Designing a minibinder for a 4-fold beta flower domain-containing protein

An aspartate beside a patch of hydrophobic side chains marks the binding site on this target, a 4-fold beta flower domain-containing protein. The site also takes in acidic loops and an arginine-rich stretch.

The target sequence is: MTTLYNQQGRAIAYISDDNGSIYLYNGKPVAWLSDDNVYAYNGRYLGWIYNDWFYDRNGRPKFFTENSTGGPARPARAARPARSARTARPARSAREARPAKPARSLTWSILPDEEYFSQ

The starting binder, 66 residues long, is: DRYFEYSQRKYRKNLEEELKAAGKGDEAVQKALAKRDKVVAEAKAKYGGNEDLKEKMYAYIRKNLQ

Predicted structure:
């Protein structure tokens, strides 16, 4: 798995190794990947990935991984919590039309962690 | 690891695009991509296939491509 860390260095979510689904550490499935784009299960466009930085729709970084480069200075990472058992994934709805990507910012997203996934 | 392989493929594509946008010629681009490919292969040989070593694998790649 690959862990998504927020601005405070806390592990918020992870990417499953087998299918590009994103889970919170409580086991809730919240998003999935299509190429470099991040979608909610209802098809809502959430943001995009560049060099392992996860950006919001405005081009502001929200999450980083152990492999992220080229964004803001990476915070020190806190210890990862234990993963809870995963709940069933919903069906993936049709993806909404994606707007043009804005320039990447070095200013962190203002979205709270779980609100990134519920935009 | 599907995300790792996807991530490295995208890093490689992003590097190529960035170098071309900076005006680098084909030879300079291919040299940079070859260096990246070698470092990733070395990291996988040293740390690949073991989830407990994945952080070390990422660190190796970052350190050797700075």
């Amino acid at each position: 798995m690959t862990t998504l860390y927020n601005q405070q260095g806390r592990a918020i979510a992870y990417i499953s190794d087998d299918n590009g689904s994103i889970y919170l550490y409580n086991g809730k499935p919240v998003a999935w990947l299509s190429d470099d784009n991040v979608y909610a299960y209802n098809g809502r466009y959430l943001g995009w990935i560049y060099n392992d930085w996860f950006y919001d729709r405005n081009g502001r970084p929200k999450f980083f991984t152990e492999n992220s480069t080229g964004g803001p200075a990476r915070p020190a990472r806190a210890a990862r919590p234990a993963r809870s058992a995963r709940t069933a994934r919903p069906a993936r709805s049709a993806r909404e039309a994606r707007p043009a990507k804005p320039a990447r910012s070095l200013t962190w997203s203002i979205l709270p962690d779980e609100e990134y996934f519920s935009q | 690891d599907r995300y790792f392989e996807y991530s490295q493929r995208k890093y490689r594509k992003n590097l190529e695009e960035e170098l071309k946008a900076a005006g680098k010629g084909d030879e300079a681009v291919q040299k940079a991509l070859a260096k990246r490919d070698k470092v990733v292969a070395e990291a996988k040989a040293k740390y690949g296939g073991n989830e407990d070593l994945k952080e070390k694998m990422y660190a190796y790649i970052r350190k050797n491509l700075q």

All structures and binding effects described here, however plausible, are computed rather than measured. The binder's first helix runs past target Asp52, Asp35 and Tyr50, while its third helix faces the target's N-terminus, Glu66 and Asn67. Each variant makes substitutions in the current lead, the best binder so far.

Is it true that Tyr11Gln would leave binding unaffected? No, binding is predicted to rise, and this variant becomes the current lead. In the first helix, Tyr11 lies against target Asn51, Asp52 and Thr69. Glutamine keeps the contact with Asn51 and hydrogen bonds to target Thr69 and the Asn67 backbone, while binder Gln8 gains a bond to Asn67. Other contacts are lost, so the improvement has no obvious explanation, though a slimmer side chain may fit these polar loops better.

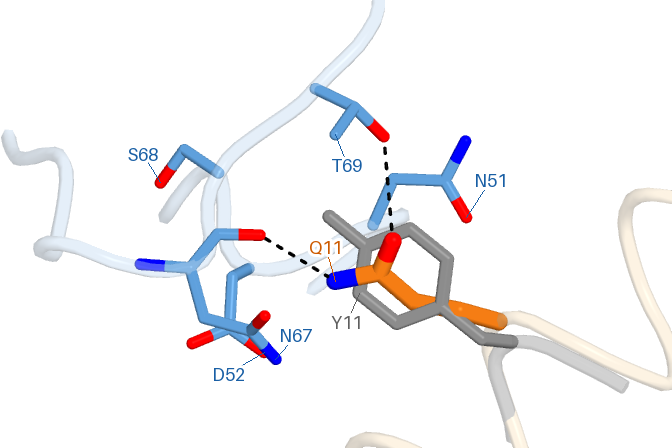
Tyr11Gln near target Asn51, Asp52, Asn67 and Thr69, with the old side chain gray, the new one orange and target residues blue. Here and below, any dashes link polar atoms that lie close in one sampled model; a bond that most other predictions lack is treated as absent in the text.

Can you tell me whether binding gets worse or better with Lys54Ala + Tyr58Thr? Much worse, the prediction says. In the third helix, Ala54 loses lysine's hydrogen bond to the target's Met1 backbone. Thr58 still reaches target Glu66 and Asn67 but gives up the bond to Thr2. Either shortened side chain could be responsible.

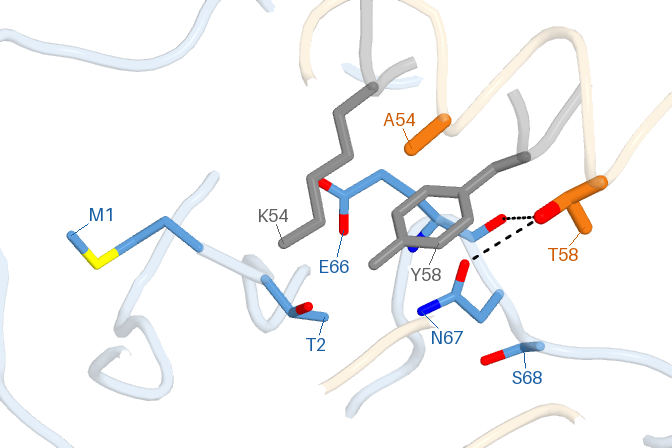
Lys54Ala + Tyr58Thr beside target Met1, Thr2, Glu66 and Asn67.

Does Tyr3Lys make this a better binder? No, it is predicted to make a far worse one. Early in the first helix, Tyr3 rests on target Thr2, Ile15 and Leu33 and hydrogen bonds to target Asp52. The variant cannot be placed reliably, but a charged, flexible chain is presumably a poor replacement for a ring on this largely hydrophobic patch.

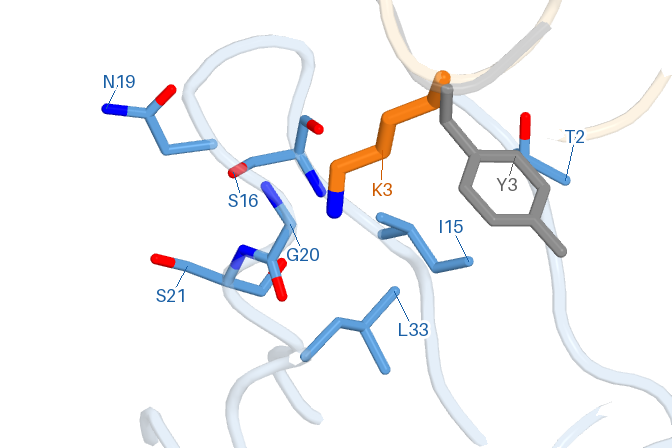
Tyr3Lys overlaid on the current lead's pose, near target Thr2, Ile15 and Leu33.

Should Asn14Ser + Tyr58Asp be avoided? Yes, predicted binding drops sharply. Asn14, in the first helix, touches target Tyr50 and hydrogen bonds to Asn51, while binder Tyr58 spans target Thr2, Glu66 and Asn67. No dependable model of the new complex emerges. Serine may be too short and aspartate may repel Glu66, but the effects cannot be separated.

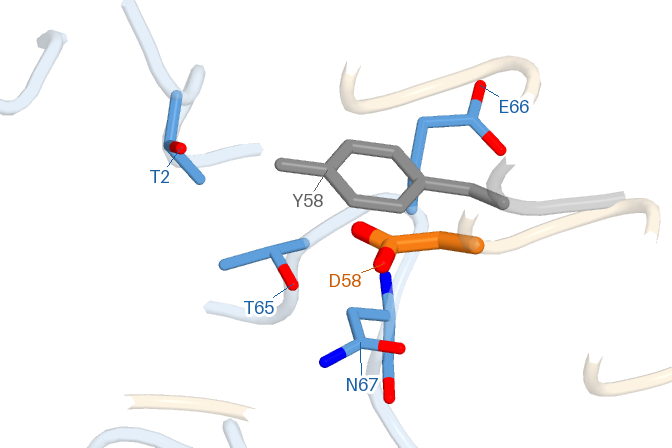
Tyr58Asp overlaid on the current lead's pose, near target Thr2, Glu66 and Asn67.

Does the Gln11Thr + Tyr58His variant show enhanced affinity over the current lead? No, its computed affinity is diminished. Thr11 only grazes target Asn51 and loses the bonds to Asn67 and Thr69. Binder His58 stays against target Glu66 and Asn67 but makes no bond to Thr2. Binder Lys54 picks up a bond to that threonine, apparently without making up for the losses.

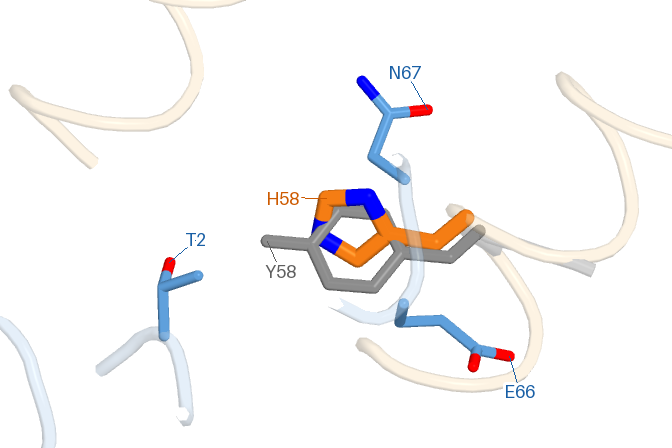
Tyr58His beside target Thr2, Glu66 and Asn67.

Would Leu53Asp + Glu55Asp help or hurt the interaction? It is predicted to help, and both substitutions are carried forward. In the loop before the third helix, Leu53 has no lasting target contact, whereas Asp53 forms a salt bridge with target Arg80. Binder Asp55 keeps glutamate's bridges to target Arg77 and Arg80, adds a hydrogen bond to Tyr5 and no longer crowds the negative charge of Glu66. Binder Glu51 and Lys54 also pair backbone to backbone with target Met1. Short acids seem well matched to these arginines.

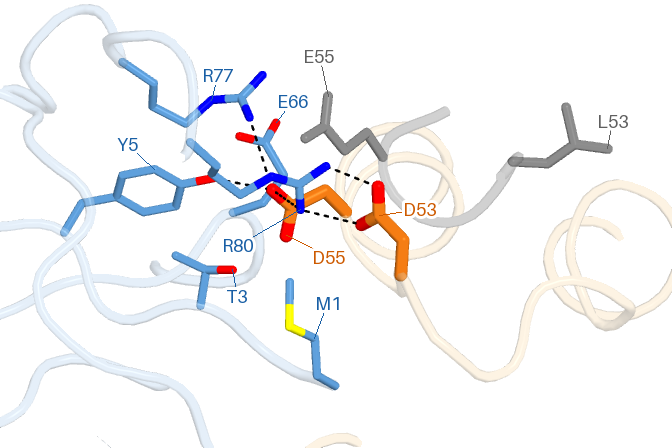
Leu53Asp + Glu55Asp with target Tyr5, Glu66, Arg77 and Arg80.

Is it true that Asp53Gln + Asp55His would leave binding unaffected? No, binding is expected to drop. Gln53 has no stable partner, and His55 only brushes target Glu66. The salt bridges to target Arg77 and Arg80 disappear along with the bond to Tyr5, which suggests that negative charge matters in this part of the binder.

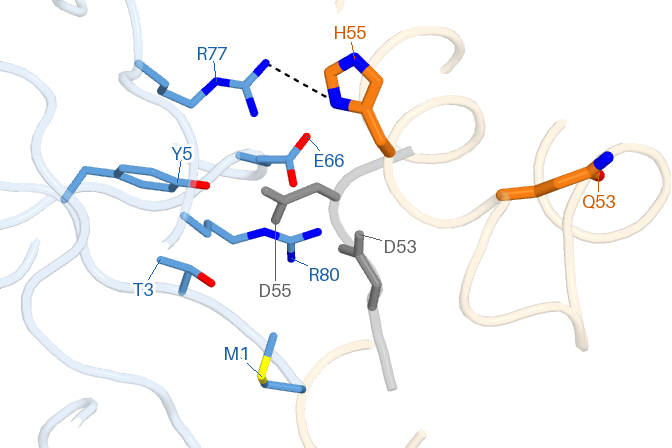
Asp53Gln + Asp55His with target Tyr5, Glu66, Arg77 and Arg80.

Does binding get worse or better with Asn14Glu? Much worse, according to the prediction. Glutamate still touches target Tyr50 but loses asparagine's hydrogen bond to Asn51. Along the same helix, binder Lys10 loses its salt bridge to target Asp35, and binder Tyr3 and Gln11 each lose some packing. A longer, charged side chain may unsettle the way the helix sits.

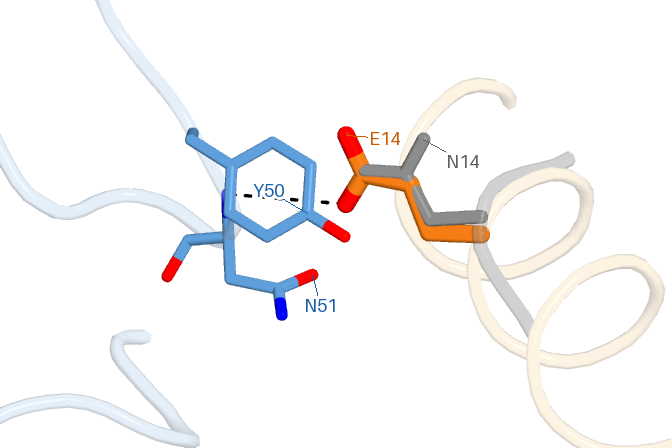
Asn14Glu beside target Tyr50 and Asn51.

Does Gln11Tyr + Arg62Lys make this a better binder? No, a far worse one in the model. Tyr11 regains bonds to target Thr69 and the Asn51 backbone, though it has already fared worse than glutamine. Late in the third helix, Arg62 holds target Glu66 by a salt bridge and a bond to its backbone. Lysine loses both yet stays near the positive target Arg74. Both substitutions may contribute.

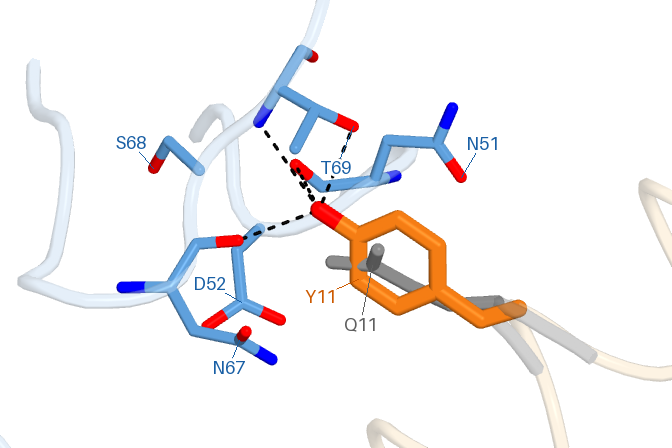
Gln11Tyr among target Asn51, Asp52, Asn67 and Thr69.

Should Lys10Tyr be avoided? Yes, computed binding falls steeply. Lys10 reaches from the first helix to form a salt bridge with target Asp35, which neutral tyrosine cannot do. The variant's position on the target is uncertain, so lost charge and added bulk are only possible causes.

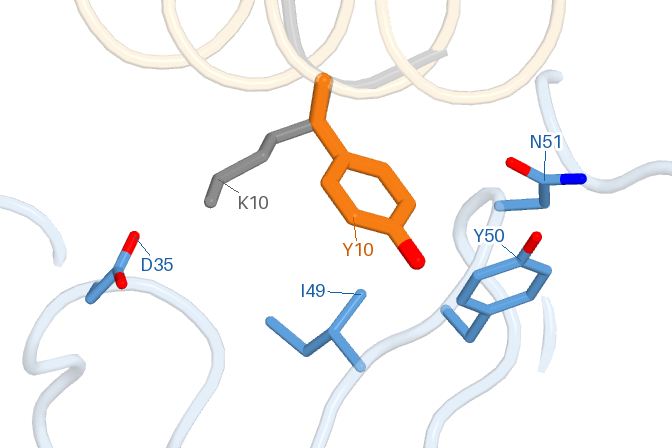
Lys10Tyr overlaid on the current lead's pose, near target Asp35, Ile49, Tyr50 and Asn51.

Does the Tyr58Val variant show enhanced affinity over the current lead? No, predicted affinity is lower. Valine still meets target Glu66 and Asn67 but neither touches nor bonds to Thr2, and the bridge from binder Asp53 to target Arg80 also goes. With this position changed alone, the result suggests that tyrosine's reach and hydroxyl are useful.

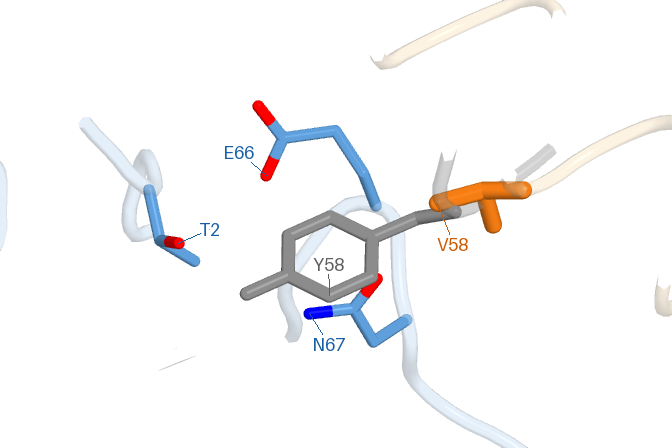
Tyr58Val beside target Thr2, Glu66 and Asn67.

Would Arg2Trp + Tyr6Asn help or hurt the interaction? Neither, really: predicted binding is about the same, and the current lead stays. At the start of the first helix, Arg2 only skims target Asp17, Asp18 and Asn19, whereas tryptophan settles on target Gly20 and Leu33. Binder Asn6 gives up tyrosine's contacts with target Asp35 and Asp36. A gain may offset a loss, or neither may matter much.

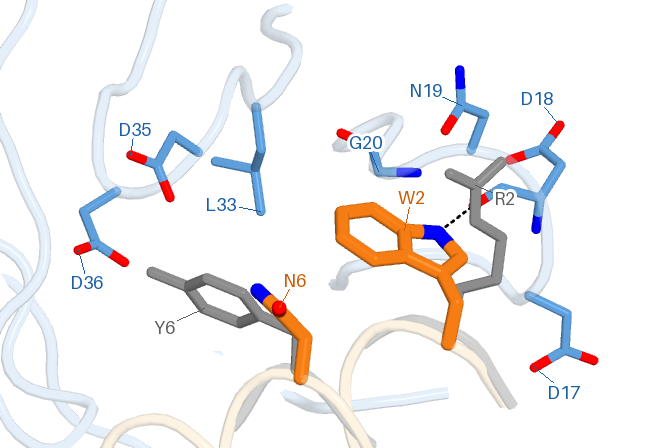
Arg2Trp + Tyr6Asn with target Asp17, Gly20, Leu33, Asp35 and Asp36.

Is it true that Arg2Lys + Lys54Met would leave binding unaffected? No, modelled binding rises, and this variant becomes the current lead. Lys2 engages the loop that arginine only skims, bonding to the backbones of target Asp17 and Asp18. Binder Met54 keeps the backbone bond to target Met1 and now also packs against it, as suits a nonpolar side chain. Binder Asp1 gains a bond to that residue's backbone, and binder Tyr3 reaches target Phe54. This variant alone cannot apportion the credit.

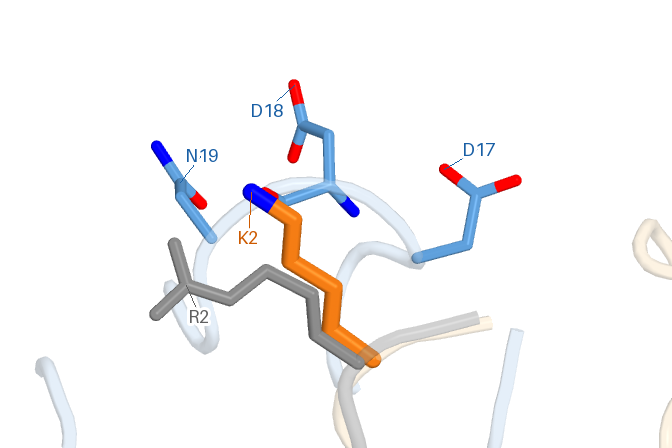
Arg2Lys beside target Asp17, Asp18 and Asn19.

Can you tell me whether binding gets worse or better with Lys2Arg? Most likely neither, as the prediction hardly moves, and lysine is retained. Arginine keeps the bonds to the target's Asp17 and Asp18 backbones, losing only the packing against Asp18. Since this reversal costs so little, binder Met54 probably accounts for the preceding gain.

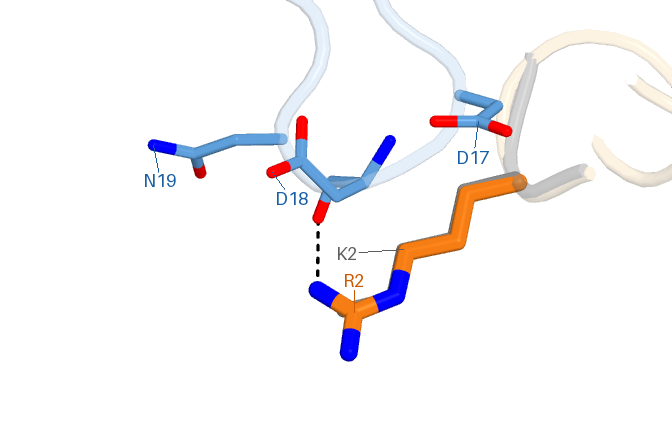
Lys2Arg beside target Asp17, Asp18 and Asn19.

Does Tyr3Arg + Glu51Pro make this a better binder? No, it is expected to be far worse. Arg3 forms a salt bridge with target Asp52 and a hydrogen bond to Asn19, but abandons Leu33 and Phe54. In the binder's loop, Pro51 loses the backbone bond to target Met1. Either substitution could be at fault, though the result fits the idea that a positive charge cannot replace the ring at position 3.

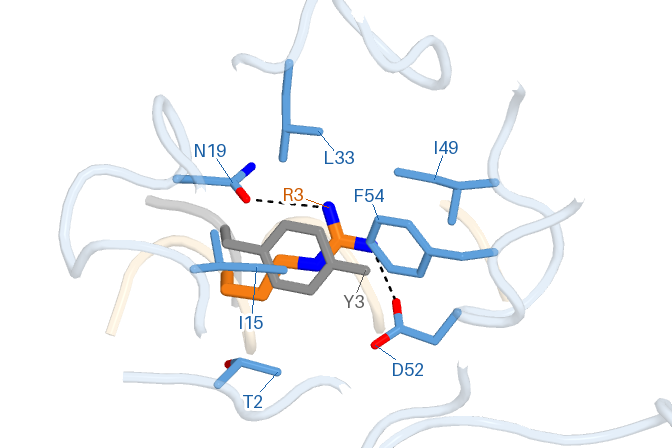
Tyr3Arg among target Ile15, Asn19, Leu33, Asp52 and Phe54.

Should Asp55Lys + Ala59Gly be avoided? Yes, predicted binding drops heavily. Lys55 forfeits the bridges to target Arg77 and Arg80 and the bond to Tyr5, and puts a positive charge beside Arg77. Binder Gly59 loses alanine's contact with target Glu66 and may loosen the third helix. Charge reversal is a plausible cause, but it is not tested alone.

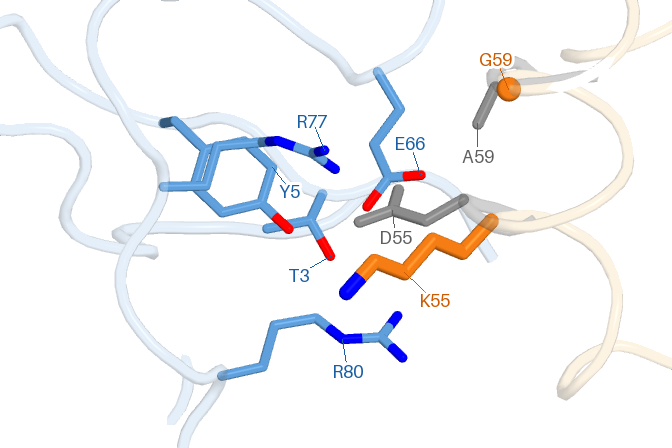
Asp55Lys + Ala59Gly with target Tyr5, Glu66, Arg77 and Arg80.

Does the Asn14His variant show enhanced affinity over the current lead? No, computed affinity is comparable, and asparagine stays. Histidine preserves both the contact with target Tyr50 and the hydrogen bond to Asn51. Set beside the glutamate result, this suggests that the position tolerates a larger side chain if it keeps that bond and brings no negative charge.

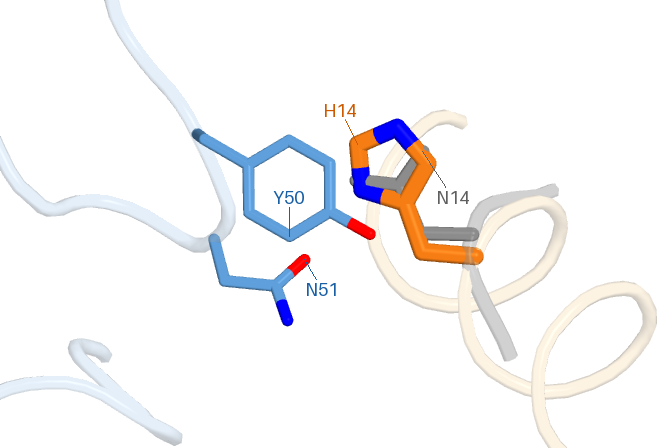
Asn14His beside target Tyr50 and Asn51.

Would Asp55Glu help or hurt the interaction? It is predicted to hurt. Glutamate keeps the bond to target Tyr5 and the bridge to Arg77, but touches Arg80 without a salt bridge and brings its charge close to Glu66. The extra methylene seems to carry the carboxylate past its best position.

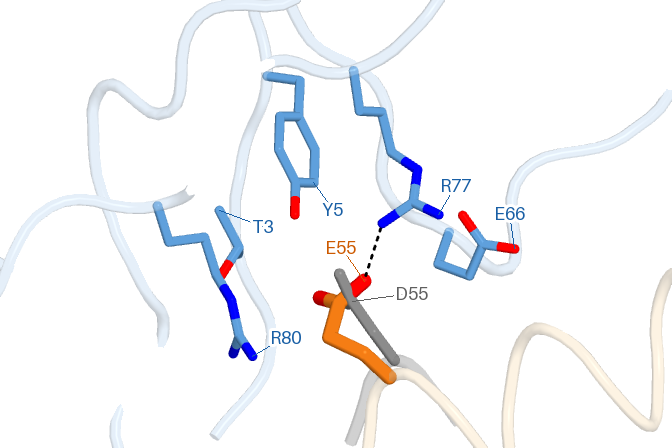
Asp55Glu with target Tyr5, Glu66, Arg77 and Arg80.

The best design overall carries Arg2Lys + Tyr11Gln + Leu53Asp + Lys54Met + Glu55Asp. It is predicted to bind far better than the starting binder, and its interface is modelled with confidence.

Its sequence is: DKYFEYSQRKQRKNLEEELKAAGKGDEAVQKALAKRDKVVAEAKAKYGGNEDDMDKMYAYIRKNLQ

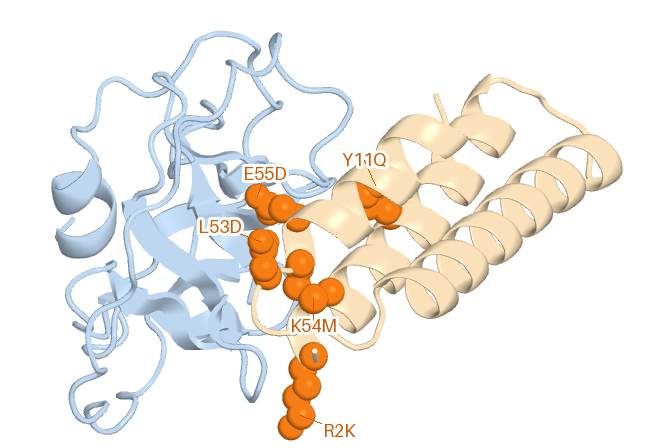
The whole final complex, with the target pale blue, the binder pale orange and side chains that differ from the start as orange spheres.

What, then, does this target want from a binder? Along the first helix, the predictions favor tyrosine at position 3, covering target Ile15, Leu33 and Phe54 while bonding to target Asp52, and lysine at 10, opposite target Asp35. They prefer glutamine to tyrosine at 11, and accept asparagine or histidine at 14 as a partner for target Asn51. Position 2 is more forgiving.

In and just before the third helix, they favor short acids facing target Arg77 and Arg80, with firmer evidence for aspartate at 55 than at 53. They also favor methionine at 54 against target Met1, tyrosine at 58 reaching target Thr2, and probably arginine at 62 beside target Glu66. Predicted binding suffers with a positive charge at 3, tyrosine at 10, glutamate at 14, a smaller side chain at 58, or an acid at 55 that is lengthened or replaced, so these are the substitutions to avoid.